Nanobody Mutants Against a Fungal HicA Protein

The target is the HicA protein from Agaricomycetes incertae sedis, possibly one domain of it: MKWEVFVKAMQGMGFTYDPSTAGSSVKFDPPDKKDSSITFHKPHPDPTLQGTMLLEFRRRLQRQYGWTTEHFAKFEAEAHAVEEEVD
The starting binder is a nanobody, numbered here sequentially along the chain: QVQLVETGGGLVQPGGSLRLSCTASGFSLSDYNATWYRQAPGKQRELVAVISARNDGANYTDSVRGRFTISRDNTKNMVYLQMNSLKPEDTAVYYCNVGPQTSWGQGTQVTVSS

This is the structural model for those sequences.
Amino acid sequence: MKWEVFVKAMQGMGFTYDPSTAGSSVKFDPPDKKDSSITFHKPHPDPTLQGTMLLEFRRRLQRQYGWTTEHFAKFEAEAHAVEEEVD
Amino acid sequence: QVQLVETGGGLVQPGGSLRLSCTASGFSLSDYNATWYRQAPGKQRELVAVISARNDGANYTDSVRGRFTISRDNTKNMVYLQMNSLKPEDTAVYYCNVGPQTSWGQGTQVTVSS
């Protein structure tokens, strides 16, 4: 999964981020205002998230926000929709 | 009961404008980021825009940036999508949602056709 696909899928889950502060460490603000932010590192030099990195990101999202199977299914659908938009 | 209702869709000519509304009831919209999505016939539902509950900052999908504006009015418990310079490819059913909710309303139809 490319990093840009991951970012857009996160936004599809209702997360926001401030692109003016972004370096390789990207802070996402979750949908519920009361929840704490989560930071993910953009991989370099290849912006492709490997399978083990994606598993770790999923584990962190589950631990921090209590994402269920339905949340992850929606995330995958958002990511698939982004990949289909690429020419 | 927690409800989100989309309104404001219609038929419009290319280059036209529409303002969509999302009315929340049963909860305070000020506590959550709000998101607009759309689904064109035969395609998967896609993100259009998200607005932060924290600072009203917005993120947009590339195809609508500069043409669409997401906003909120917490006193009315509403979220809006102002759509300008509409194109035929904007034809879709538009949905609003709060955060990672997996259930969807009926949406509102937008048709851009000459």

Every structure and every binding outcome described here is the output of a structure prediction model; nothing has been measured.

The first mutation is Asn59Tyr, in CDR2 of the nanobody. Swapped into the reference, which at this point is the starting nanobody, it is predicted to impair binding to the target by a wide margin. In the reference, the Asn59 side chain hydrogen-bonds to the target's Gln11, rests against that same residue, and forms a further hydrogen bond to the backbone of the target's Tyr17. With tyrosine there, the model no longer settles on a reliable placement, so no new contacts can be read. A likely reason is that a bulky aromatic ring cannot stand in for a small polar amide here. The reference keeps Asn59.

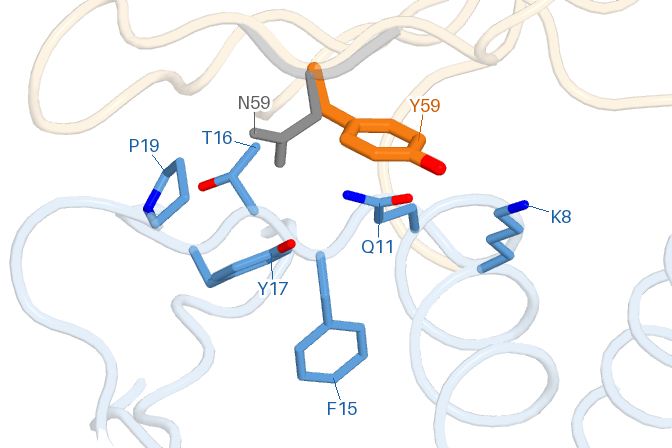
Close-up of Asn59Tyr laid onto the earlier design's pose, with the old side chain in gray, the new one in orange and target residues, including Gln11, Thr16 and Tyr17, in blue. Dashes in these pictures mark polar contacts in a single prediction; a bond that most other predictions lack is treated as absent in the text.

Next is Thr102Ala, in CDR3. Here's the takeaway for this mutant: predicted binding plainly deteriorates. Thr102 sits against the target's Glu70 in the reference, and the shorter alanine keeps no lasting contact with the target. Changes also appear away from the mutation: the binder's framework Tyr37 loses its hydrogen bond to the target's Lys74 and its packing against Glu78, while the binder's Leu47 loses its packing against the target's Gly12. Alanine is probably too small to hold this spot. The reference keeps Thr102.

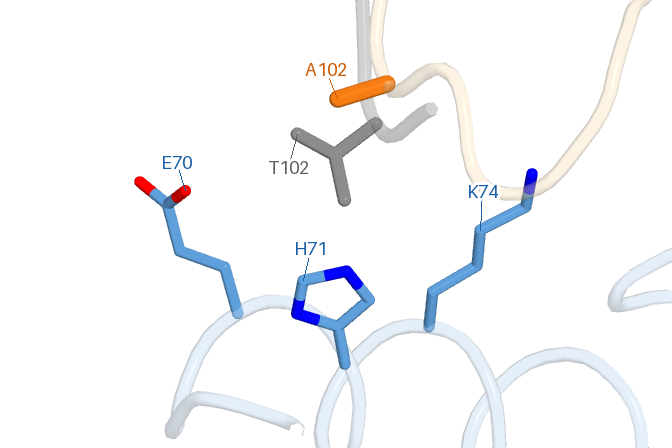
Close-up of Thr102Ala, with the target's Glu70, His71 and Lys74.

The third mutant carries Tyr32Ala, in CDR1. The predicted binding outcome, with the reference as the point of comparison, is a wash. Tyr32 lies against the target's Asp32 in the reference; alanine gives that up and only grazes the target's Pro31 and Lys33. The backbone hydrogen bond from the binder's Ser30 to the target's Lys33 disappears as well. The likely reading is that the aromatic ring adds little here, since an uncharged ring has no charge to offer an aspartate. The mutation is not carried forward, and Tyr32 stays.

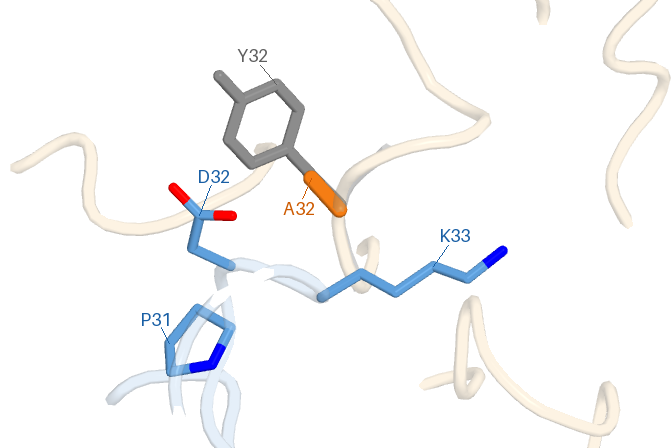
Close-up of Tyr32Ala, with the target's Pro31, Asp32 and Lys33.

Two mutations come together in the fourth mutant: Tyr32Val in CDR1 and Val50Thr in CDR2. Predicted binding of this nanobody to the target, given the pair, drops sharply. Before the change, Tyr32 touches the target's Asp32, and Val50 packs against the target's Gly14 and Thr16. Afterwards the model gives no trustworthy position for either new side chain. Threonine is more polar than valine and may suit the contact at position 50 less well, but the pair is never separated, so neither mutation can be singled out. The reference keeps both Tyr32 and Val50.

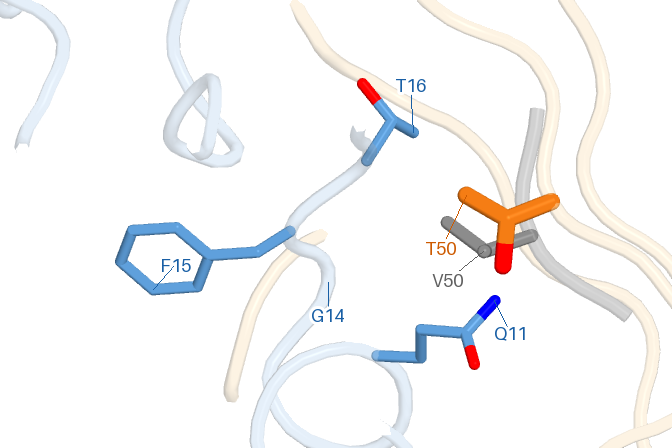
Close-up of Val50Thr from the double mutant, with the target's Gln11, Gly14, Phe15 and Thr16.

Ser30Ala, also in CDR1, is a small trim. Swapped into the reference, it is predicted not to alter binding to the target appreciably. In the reference, the backbone of Ser30 hydrogen-bonds to the target's Lys33. In the mutant that bond is gone, and Ala30 makes only a light contact with the same lysine. The serine side chain has no listed contact of its own, so its removal probably costs little. Ser30 stays in the reference.

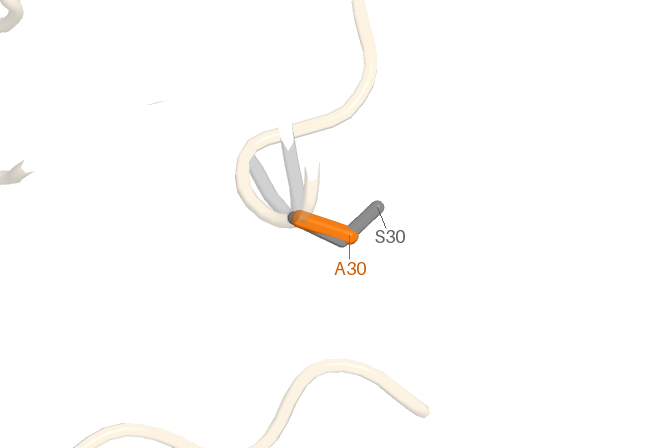
Close-up of Ser30Ala, where no target residue is close enough to be drawn.

The sixth mutant returns to CDR2 with Asn59Phe. Here's the takeaway: predicted binding deteriorates, a plain loss against the reference. The starting contacts are those of Asn59, a hydrogen bond and packing with the target's Gln11 and a side-chain hydrogen bond to the backbone of Tyr17. Phenylalanine has no polar group with which to replace those bonds, and its modelled placement is too uncertain to credit with new ones. Its size may count against it too, as may be the case for tyrosine at this position. The reference retains Asn59.

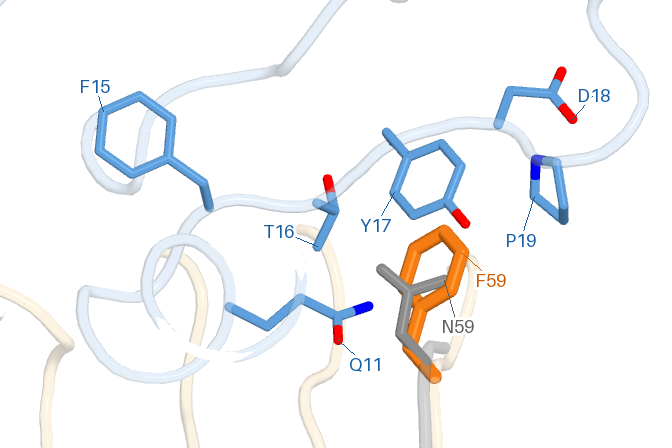
Close-up of Asn59Phe, with target residues including Gln11, Thr16, Tyr17 and Pro19.

At position 102 in CDR3, the next mutation is Thr102Leu. Its predicted binding outcome, measured against the reference, is a wash. Where Thr102 rests on the target's Glu70, Leu102 reaches both Glu70 and His71, and the binder's Asn59 gains packing against the target's Tyr17. The extra contacts bring no visible benefit. One plausible reason is that a greasy leucine gains little from polar or charged neighbors, though its size does keep it in touch with them. The reference stays with Thr102.

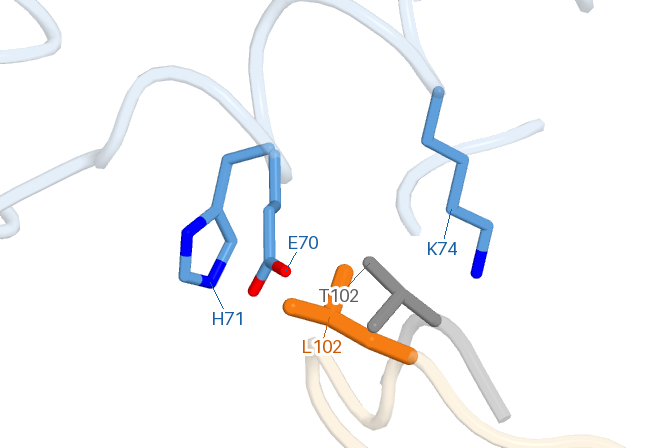
Close-up of Thr102Leu, with the target's Glu70, His71 and Lys74.

The eighth mutant joins Ser52Asn in CDR2 to Gly99Glu in CDR3. Predicted binding of this nanobody to the target, given both mutations, falls a long way. In the reference, Ser52 packs against the target's Thr16, and the backbone of Gly99 hydrogen-bonds to the target's Lys74. Neither replacement receives a dependable placement. Both are larger than the residues they replace, and crowding is a possible cause, but the contacts do not establish it or show which mutation matters more. Ser52 and Gly99 remain in the reference.

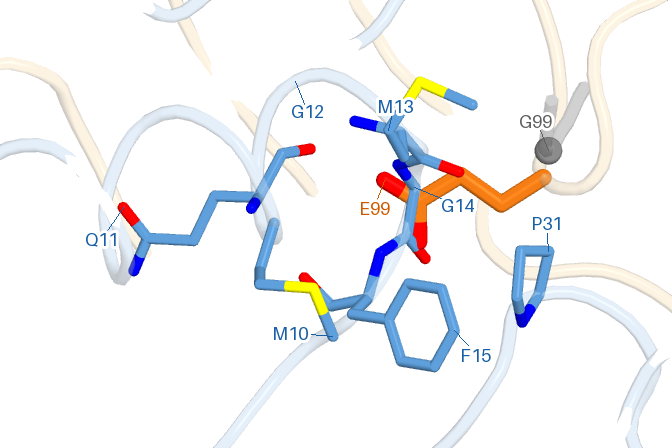
Close-up of Gly99Glu laid onto the earlier design's pose, with target residues including Gln11, Gly12, Met13 and Pro31.

Pro100Leu changes the neighboring CDR3 residue. Swapped into the reference, it is predicted to impair binding to the target, plainly though not drastically. Pro100 packs against the target's Pro31 in the reference. Leucine is also nonpolar, yet the model does not commit to a position for it, so the old contact cannot be assumed to survive. Nonpolar character alone is apparently not enough at this position; the contacts say no more than that. Pro100 stays.

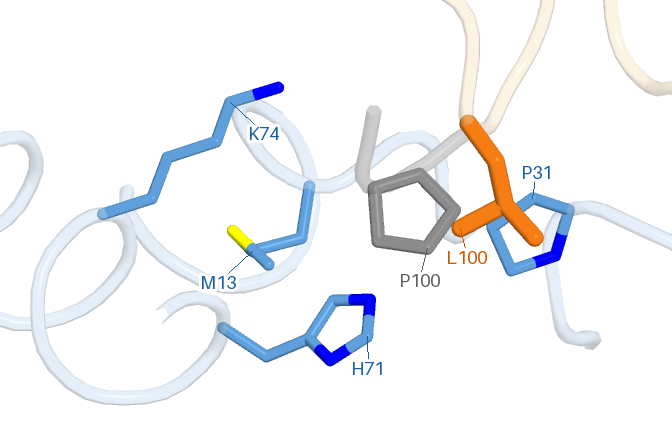
Close-up of Pro100Leu, with the target's Met13, Pro31, His71 and Lys74.

The tenth mutant combines Arg54Ala in CDR2 with Pro100Tyr in CDR3. Here's the takeaway for the pair: predicted binding improves, a plain gain. Arg54 begins with packing against the target's Asp29, Pro30 and Lys33, plus side-chain hydrogen bonds to the backbone of Pro30, Asp32, Lys33 and Asp35. Ala54 retains only a slight touch on Lys33. Tyr100, by contrast, packs against the target's Pro31, Asp32, Tyr65 and Trp67, hydrogen-bonds to Asp35, and makes a backbone hydrogen bond to His71. The binder's Asp31 also gains a salt bridge and packing with the target's Lys34, while Ser30 loses its backbone bond to Lys33. Tyrosine's ring and hydroxyl plausibly suit this mixed aromatic and polar surface, but the pair alone does not isolate its effect. Both mutations are carried forward, and this mutant becomes the reference.

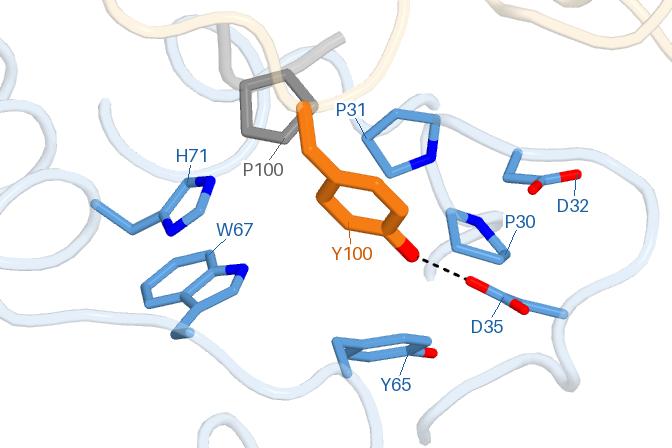
Close-up of Pro100Tyr from the double mutant, with target residues including Pro31, Asp35, Tyr65 and Trp67.

Tyr100Gly now tests the new CDR3 residue alone. The predicted binding outcome, with the updated reference as the point of comparison, is a large loss. The packing of Tyr100 against the target's Pro31, Asp32, Tyr65 and Trp67 goes, as do its hydrogen bonds to Asp35 and His71. Gly100 makes only faint contact with the target's Met13, Pro31, His71 and Lys74. Elsewhere, the binder's Ser30 regains its backbone bond to Lys33, Val50 packs against Gln11, and Asn59 packs against Tyr17, but these do not compensate. Glycine has no side chain to replace the ring, which is the likely cause. The reference keeps Tyr100.

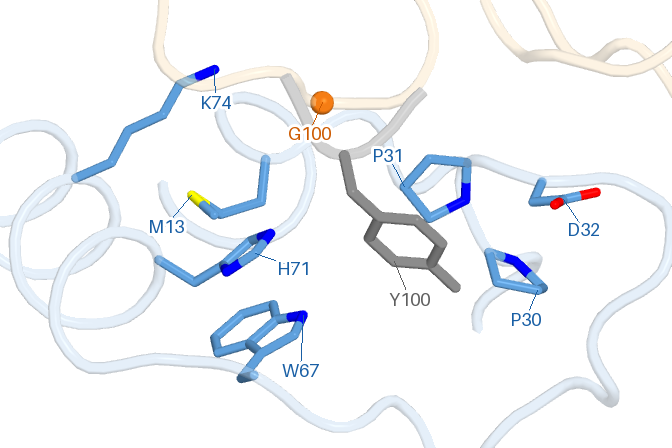
Close-up of Tyr100Gly, with target residues including Pro31, Asp32, Trp67 and His71.

Thr35Gln lies in CDR1. Predicted binding of this nanobody to the target, given this mutation, stays level. Thr35 has only a marginal contact with the target's Gln11 and Gly14, whereas Gln35 packs against Gly14. At the same time, the binder's Asp62 comes near the target's Glu4, an unfavorable pairing of like charges. That may offset the small local gain, though the contacts do not prove it. The reference keeps Thr35.

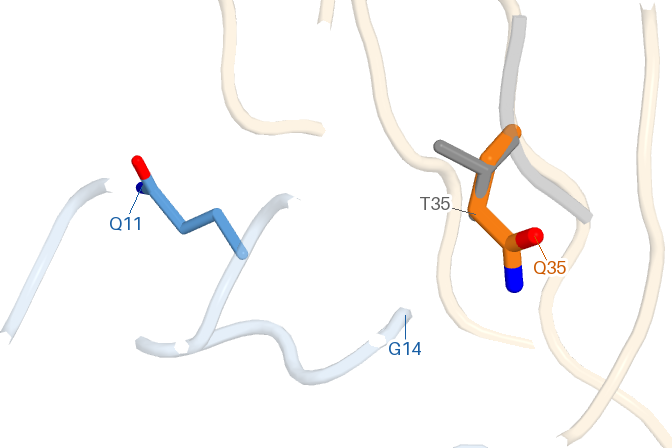
Close-up of Thr35Gln, with the target's Gln11 and Gly14.

The next mutant pairs two CDR3 mutations, Tyr100Phe and Thr102Gln. Swapped into the reference together, they are predicted to impair binding to the target severely. Tyr100 has the broad set of contacts described above, including the hydrogen bond to the target's Asp35, and Thr102 packs against the target's Glu70 and His71. In the mutant, neither new side chain is placed with any assurance. Phenylalanine keeps a ring but lacks tyrosine's hydroxyl, which may contribute; the share owed to glutamine remains unknown. Tyr100 and Thr102 stay in the reference.

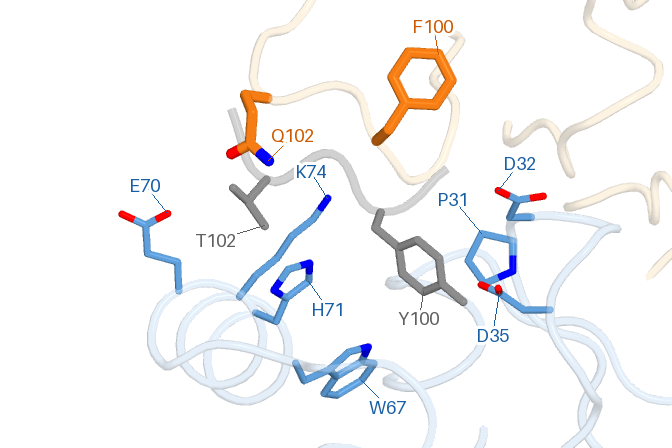
Close-up of Tyr100Phe and Thr102Gln, with target residues including Asp35, Trp67, Glu70 and His71.

Ala54Gly and Gly57Asp, both in CDR2, form the fourteenth mutant. Here's the takeaway: predicted binding deteriorates, a plain loss. Ala54 and Gly57 start with only slight contacts, to the target's Lys33 and Thr16 respectively, and neither replacement holds a stable one. The binder's Gln44 loses its side-chain hydrogen bond to the backbone of the target's Ala81, and the binder's Ser52 loses its packing against Thr16, while Val50 gains packing against Gln11. These small shifts do not clearly explain the result, and the two mutations are not separated. The reference retains Ala54 and Gly57.

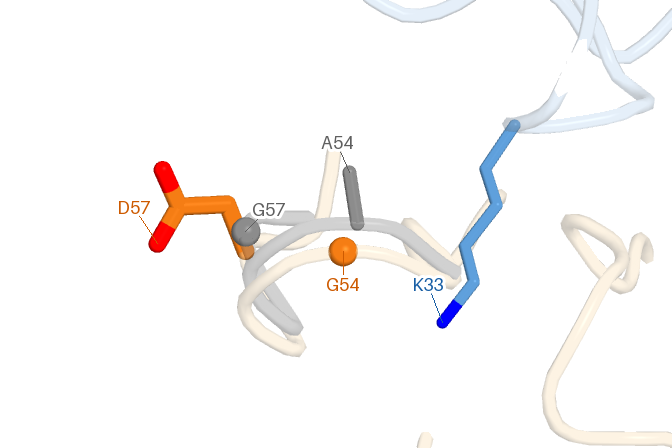
Close-up of Ala54Gly and Gly57Asp, with the target's Lys33.

Ala54Lys places a charged side chain at the same CDR2 position. The predicted binding outcome, with the reference as the point of comparison, is a gain, and a plain one. Ala54 has little more than a brush with the target's Lys33; Lys54 packs against the target's Asp29 and forms a salt bridge with it. The binder's Asn59 also gains packing against Tyr17, although Gln44 loses its hydrogen bond to the backbone of Ala81. The pairing of opposite charges is the likely benefit. Lys54 is carried forward, and this mutant becomes the reference.

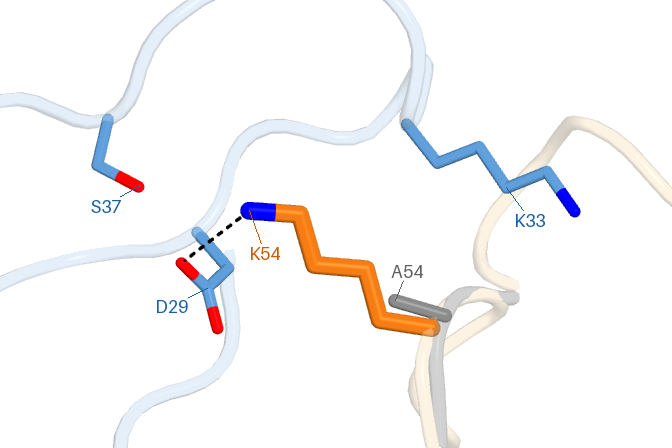
Close-up of Ala54Lys, with the target's Asp29, Lys33 and Ser37.

The last mutant combines Asn33Gly in CDR1 with Ala53Pro in CDR2. Predicted binding of this nanobody to the target, given the two mutations, drops sharply. In the reference, the Asn33 side chain hydrogen-bonds to the backbone of the target's Gly14 and Pro30, its backbone pairs with that of Pro31, and it packs against Pro31; Ala53 packs against Lys33. In the mutant the whole binding pose changes. Gly33 makes backbone hydrogen bonds to the target's Lys34 and Ser36 instead, and Pro53 has only a weak contact with Asp35. Glycine cannot supply the lost side-chain bonds, which may matter, but the blame cannot be divided. The reference is unchanged.

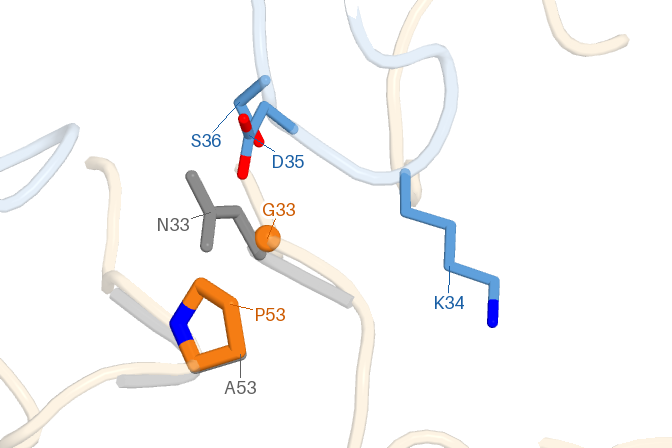
Close-up of Asn33Gly and Ala53Pro, with the old binder laid onto the new pose and the target's Lys34, Asp35 and Ser36 drawn.

The overall best is therefore the Ala54Lys mutant. It differs from the starting nanobody at two positions, Arg54Lys and Pro100Tyr, and its predicted binding is far better than the start's: QVQLVETGGGLVQPGGSLRLSCTASGFSLSDYNATWYRQAPGKQRELVAVISAKNDGANYTDSVRGRFTISRDNTKNMVYLQMNSLKPEDTAVYYCNVGYQTSWGQGTQVTVSS

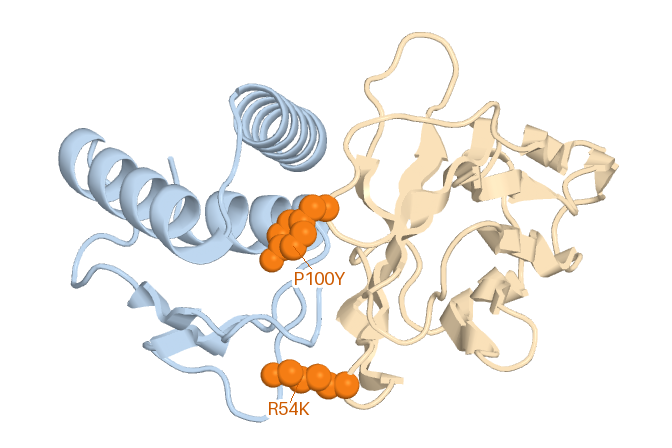
The whole final complex, with the target in pale blue, the binder in pale orange and the side chains that differ from the start as orange spheres.

For this target, the predictions favor a tyrosine at binder position 100, set against the target's Pro31, Asp32, Tyr65 and Trp67 and hydrogen-bonded to Asp35. Glycine there is costly on its own, and leucine does not improve on the original proline; phenylalanine fails only in company with another mutation, so the hydroxyl's importance is suspected, not shown. At position 54, a lysine facing the target's Asp29 is favored over alanine. Arginine is never compared directly with lysine beside Tyr100, so its merits there remain open.

Position 59 calls for a small polar side chain such as asparagine, near the target's Gln11 and Tyr17; both aromatic replacements lose. Position 102 needs enough side chain to stay against Glu70: threonine and leucine are about equal, alanine is worse, and glutamine is tested only within a losing pair. Positions 30, 32 and 35 tolerate the single changes tried, so they are poor places to look for large gains. Caution is sensible at positions 33, 50, 52, 53, 57 and 99, where changes appear only in losing pairs and the responsible mutation is unknown. The broader preference is for side chains that match their surroundings in charge, polarity and size, because added contacts alone do not reliably improve predicted binding.